The target is the uncharacterized protein Mb0899c from Mycobacterium bovis.

Target sequence: WLLVRGHGPQQPEISAYSHGHLTRVGPYLYCNVVDLDDCQTPQAQGELPVSERYPVQLSVPEVISRAPWRLLQVYQDPANTTSTLFRPDTRLAVTIPTVDPQRGRLTGIVVQLLTLVVDHSGELRDVPHAEWSVRLIF

Starting nanobody, numbered sequentially along the chain: QLQLVESGGGLVQAGGSLRLSCTASGSAYEMGWFRQGPGKEREFVASIIVETRRTYYADSVKGRFTISRDNAKNTLYLQMNSLKSEDTAVYYCAAMLVPIPEDGYDHWGKGTRVTVSS

Modelled complex:
């Protein structure tokens, strides 16, 4: 540590890489875990040039991987979006093909950092409190 | 394809209440209500994140309007209280299937008319 430049800590970034292109993005939605109505929209969606030939290498920092987190794979038809839940400390990098034989081209990747809440029926649920998004450009 | 069908619009006196419904043929990440008054651009009214139930309101309706959703019925509601003449508009149900901010709301209903008379 040498300098804090008068700004608070940077919000965590995810990284997406494909065949010589790299993007690092901060969250487009970041909510206070003790007040999910208190949110910031600090960054826009990232962009990553891709091709059908090479997958995306997605990496998340420890602040995400130490918590439960969800990967959304968004396709040409957003109704085909898939969701994968990762338990804490099980994964910090994922290889994602850019074409799915049944769903077509992958057009977006969303990472959701989850937090535990008690719902109106008194049951515990994991819900997103921060979200990152990358658009894939073919 | 997600289909959105609004209902519950009508004529109501100022100070009155009205409840709008929007039945969806499937689920979405976020659902909301927009409105377009005479000679005005379409404007945001309220939205709800389906999974977290987090709600957002335009300043002009805060405290008077309540958005809610029945997950079992895939039905979005807008309870409108203390209605004013400036609330007169066609109200549209809208949905965002995935949390992609630049795409915005990508599915829209045909709208339901609300007229608030003085």

All structures and binding outcomes here are computed predictions, and none has been measured in an experiment.

## Round 1: position 54

What does R54->N do to the starting nanobody?

The variant ranks just as poorly as the start. A long, positive side chain becomes a short, neutral one, but neither version is placed reliably on the target. The start remains the parent sequence, the best design so far and the basis for the next round.

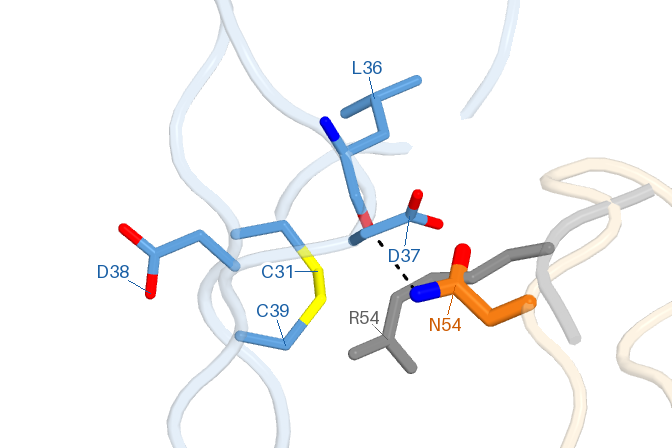
R54->N is shown near target residues L36, D37 and C39, with the old side chain gray, the new one orange and the target's residues blue. Each close-up shows one of several predicted models, with close polar atoms joined by dashes; the text counts only contacts that most of the models share.

## Round 2: positions 55 and 99

How does the pair T55->E + P99->R fare?

It scores as low as the parent sequence and is dropped. Adding two opposite charges and removing a rigid proline leaves the binding arrangement uncertain.

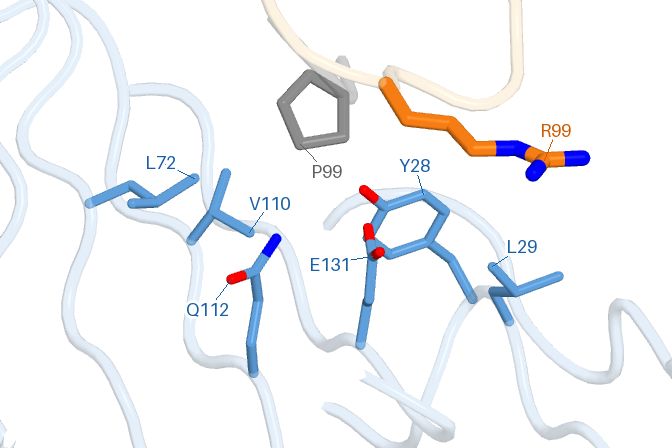
P99->R is shown with target residues Y28, L72, V110 and E131.

## Round 3: positions 53 and 102

Does R53->G + E102->D change the ranking?

No, it stays equally poor, and neither replacement is kept. The binder loses a positive side chain and shortens an acidic one, with no trustworthy contacts to compare.

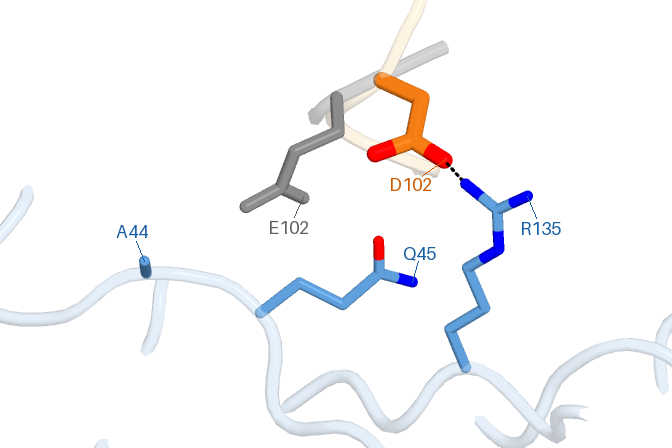
E102->D appears beside target residues A44, Q45 and R135.

## Round 4: position 100

What happens with I100->S?

Computed binding stays as weak as before, so isoleucine remains. A small hydroxyl side chain in place of a hydrophobic one does not settle where the nanobody sits.

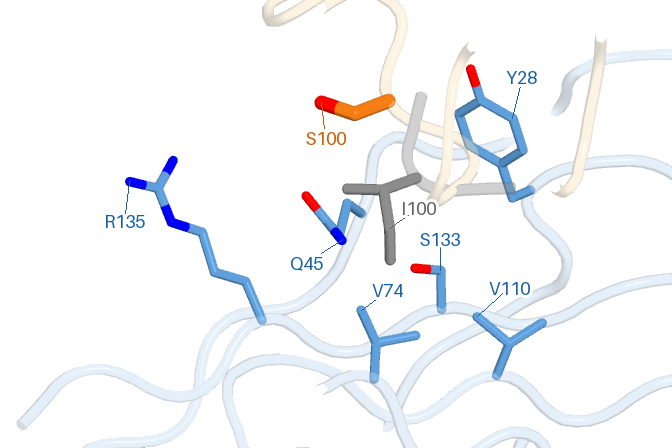
I100->S is shown with target residues V74, V110 and S133.

## Round 5: positions 55 and 100

Where does T55->Q + I100->W rank?

It ranks level with the poorly scoring parent sequence and is set aside. A large aromatic ring at 100, together with an amide at 55, still yields no dependable model of the complex.

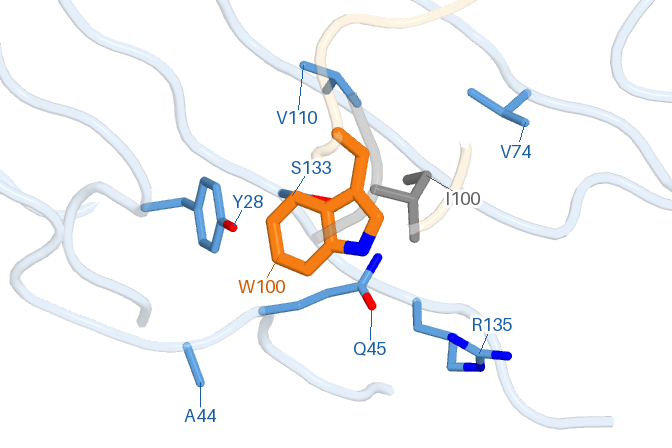
I100->W appears with target residues Y28, V74, V110 and R135.

## Round 6: position 29

What is the effect of Y29->S?

The score is just as poor, and tyrosine stays. This replacement removes a ring from the nanobody's first binding loop, but with both versions uncertainly placed, the tie says little about that ring's value.

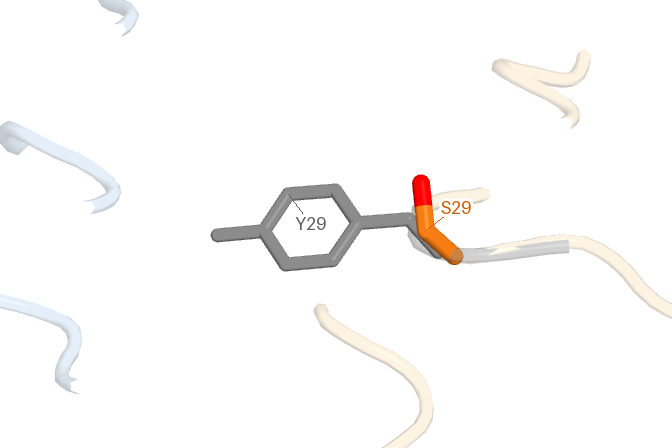
Y29->S is shown with the old binder laid onto the new pose and no target residue near enough to draw.

## Round 7: position 101

How does P101->D compare with the parent sequence?

The two rank equally poorly, so proline is retained. Aspartate adds charge and backbone freedom to the third binding loop, yet no credible interface emerges.

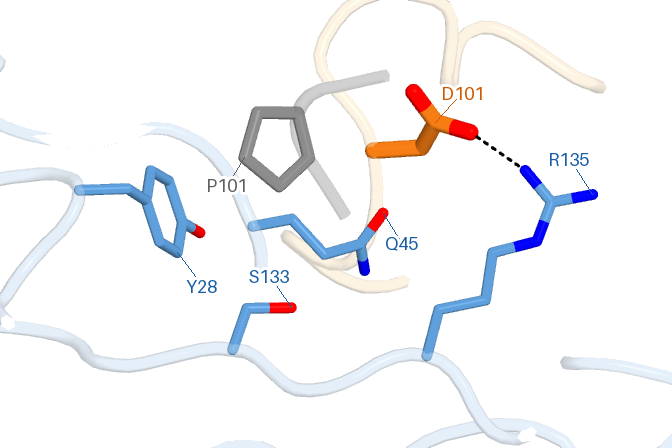
P101->D is drawn with target residues Y28, Q45, S133 and R135.

## Round 8: position 100

What comes of I100->L?

It is predicted to improve binding, and this variant becomes the parent sequence. The nanobody now takes a defined position, with its L100 against target residues V74, G108 and V110, a nonpolar patch on the strands.

Leucine and isoleucine are equal in size, but leucine branches farther from the backbone. Since serine did not help, nor did tryptophan in a pair, the patch seems to need a particular shape as well as hydrophobicity.

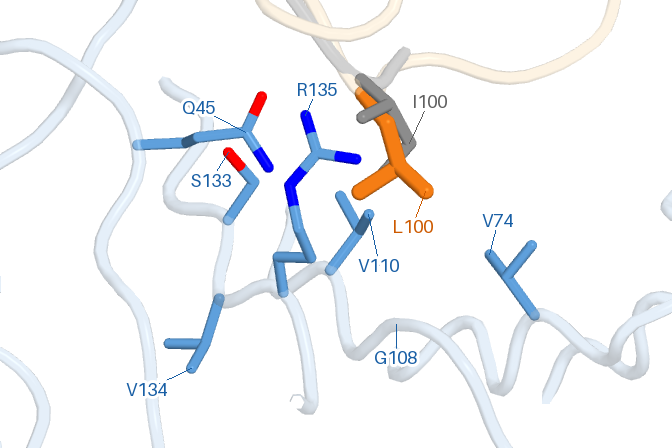
I100->L is shown with target residues V74, G108 and V110.

## Round 9: position 54

Does R54->L make a difference?

It scores about the same as the parent sequence and is not adopted. The binder's R54 hydrogen-bonds to the backbone of target L36 and rests against D37 and C39. Leucine's side chain cannot make that bond, and the variant's placement is uncertain. The contacts do not explain why the score holds.

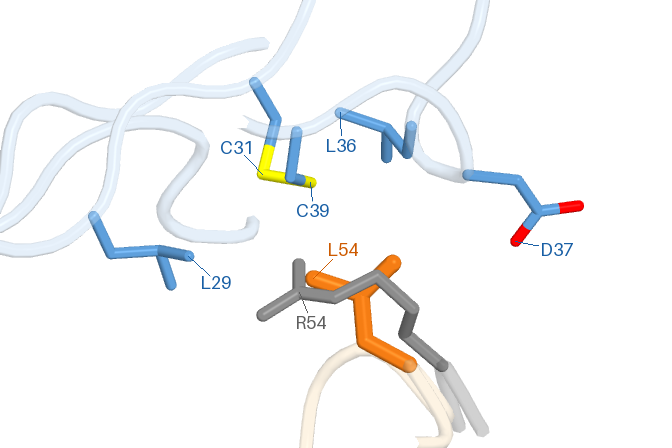
R54->L appears beside target residues L36, D37 and C39.

## Round 10: positions 54 and 100

What does R54->Y + L100->Y do?

Computed binding goes down, and the pair is discarded. In the parent sequence, R54 holds the target loop around D37 while L100 meets target V74, G108 and V110. With two tyrosines, no reliable arrangement remains. The ring may be too bulky for the leucine's site, but either replacement could be responsible.

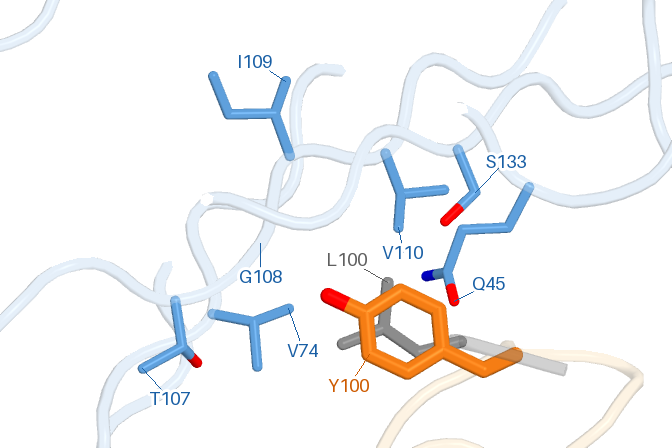
L100->Y is drawn with target residues V74, G108 and V110.

## Round 11: position 103

How does D103->L score?

It scores above the parent sequence and takes its place. The binder's D103 forms a salt bridge with target R135, whereas L103 lies against target P78. Elsewhere, binder L97 gains contact with target A79. Binder E102 now hydrogen-bonds to target Q45, touches R135 and no longer sits near the negative E47.

Nonpolar contact with the target loop and less charge repulsion plausibly outweigh the lost salt bridge.

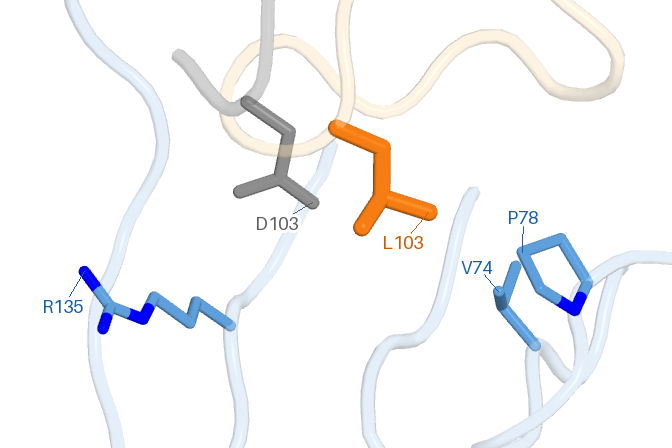
D103->L is shown with target residues V74, P78 and R135.

## Round 12: positions 29 and 51

Where does Y29->H + E51->F land?

It is far inferior by the score, so the parent sequence stands. Binder Y29 leans on target E131 and hydrogen-bonds to it. Binder E51 makes a salt bridge with target R70, a backbone hydrogen bond to R125 and contact with P128.

The variant cannot be placed with confidence. Phenylalanine has no charge to pair with R70, and histidine may not reach E131, though their shares of the loss cannot be separated.

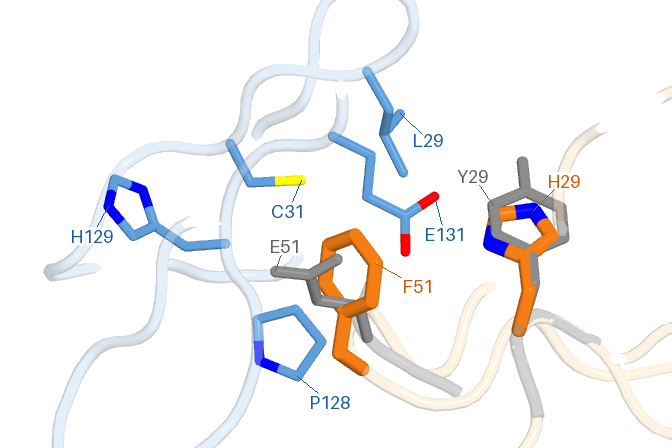
Y29->H + E51->F is shown near target residues P128, H129 and E131, with the old binder laid onto the new pose.

## Round 13: positions 51 and 102

What follows from E51->Q + E102->T?

The design ranks far worse and is dropped. Two acidic side chains become neutral, and the modelled interface is no longer dependable. Glutamine is about the size of glutamate but cannot form the salt bridge to target R70, while threonine may be too short for E102's contacts with target Q45 and R135. Lost charge pairing is a likely cause, at either position or both.

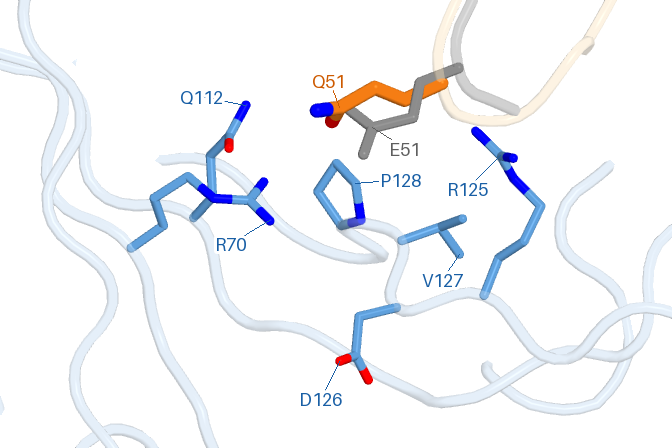
E51->Q appears with target residues R70, R125 and P128.

## Round 14: positions 100 and 101

How does L100->V + P101->S turn out?

It is predicted to impair binding severely and is not kept. The variant has no well-defined position on the target. Valine, shorter than leucine and branched like isoleucine, may fit poorly against target V74, G108 and V110. Binder P101 only grazes target Q45 and S133, but losing its stiffness could also matter.

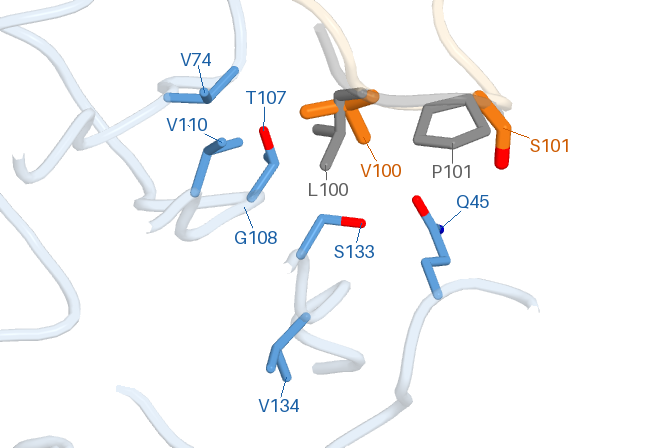
L100->V + P101->S is drawn with target residues Q45, V74, G108, V110 and S133.

## Round 15: positions 30 and 101

What is the result of E30->K + P101->D?

Computed binding goes up slightly, and both replacements enter the parent sequence. Binder position 30 makes no consistent target contact as either residue. D101 sits against target Q45 and forms a backbone hydrogen bond with it, where proline only brushed it.

Binder P99 shifts its backbone hydrogen bond from target Y28 to Q45, resting on Y28 and leaving L72, while binder L100 loses touch with target G108. These trades may explain why the gain is small, and neither replacement can be credited alone.

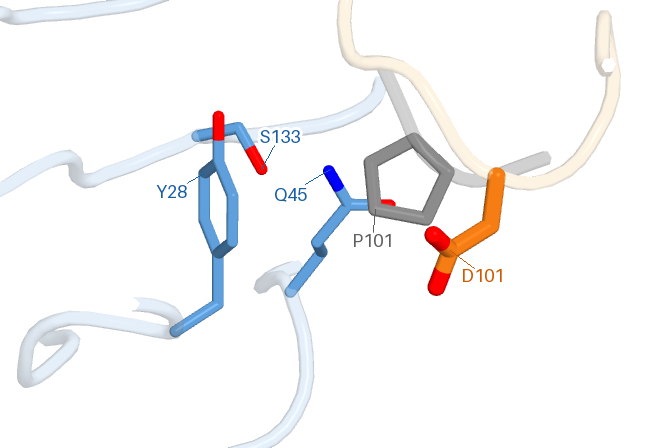
P101->D is shown beside target residues Y28, Q45 and S133.

## Round 16: positions 101 and 102

How does D101->P + E102->D rank?

It ranks better than the parent sequence and is carried forward. The restored P101 lies against target Y28 and Q45. Where E102 simply touched target R135, the shorter D102 forms a salt bridge with it and a hydrogen bond to Q45.

Binder T52, P99 and L100 gain contact with target V127, L72 and V110, respectively. P99 gives up its packing against target Y28 and its bond to Q45, and binder L103 leaves target P78. Proline may hold the loop so that aspartate meets both partners, although the pair does not isolate either effect.

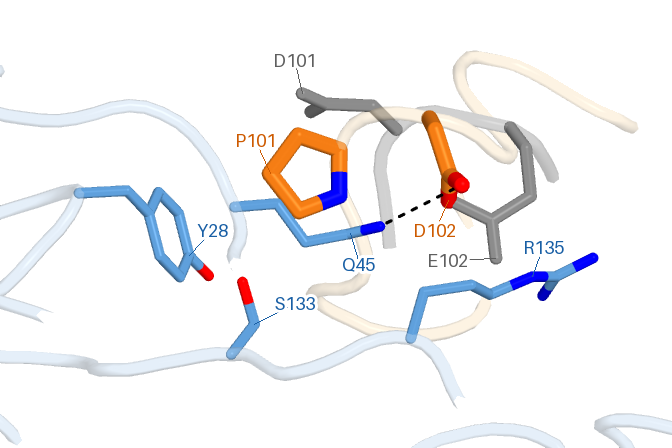
D101->P + E102->D appears with target residues Y28, Q45, S133 and R135.

## The best design and what the target favors

The design from round 16 is the best overall. It carries E30->K + I100->L + E102->D + D103->L and scores far above the start, with moderate confidence in its predicted interface.

Final sequence: QLQLVESGGGLVQAGGSLRLSCTASGSAYKMGWFRQGPGKEREFVASIIVETRRTYYADSVKGRFTISRDNAKNTLYLQMNSLKSEDTAVYYCAAMLVPLPDLGYDHWGKGTRVTVSS

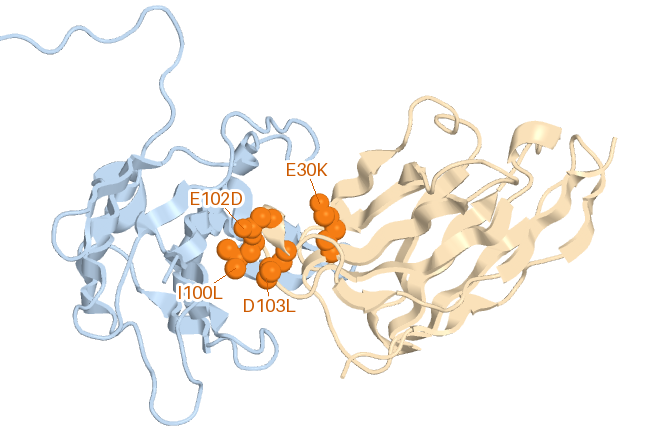
The whole final complex is shown with the target pale blue, the binder pale orange and the side chains that differ from the start as orange spheres.

The predictions favor a nonpolar stretch in the binder's third loop. Leucine at 100 covers target V74, G108 and V110, while L97 and V98 together meet target V74, P78, A79 and T81. Prolines at 99 and 101 engage target Y28, with the former also reaching L72 and V110. Leucine is preferred over aspartate at 103, although its direct contact does not persist.

Around this core, the predictions favor acidic side chains at 51 and 102, facing target R70 and R135, and tyrosine at 29 to hydrogen-bond with target E131. Binder R54 bonds to the backbone of target L36 and D37, though leucine there scores similarly.

The changes to avoid, each predicted to be harmful as part of a pair, are removing the charge at 51 or 102, putting histidine at 29 or serine at 101, and exchanging L100 for valine or tyrosine.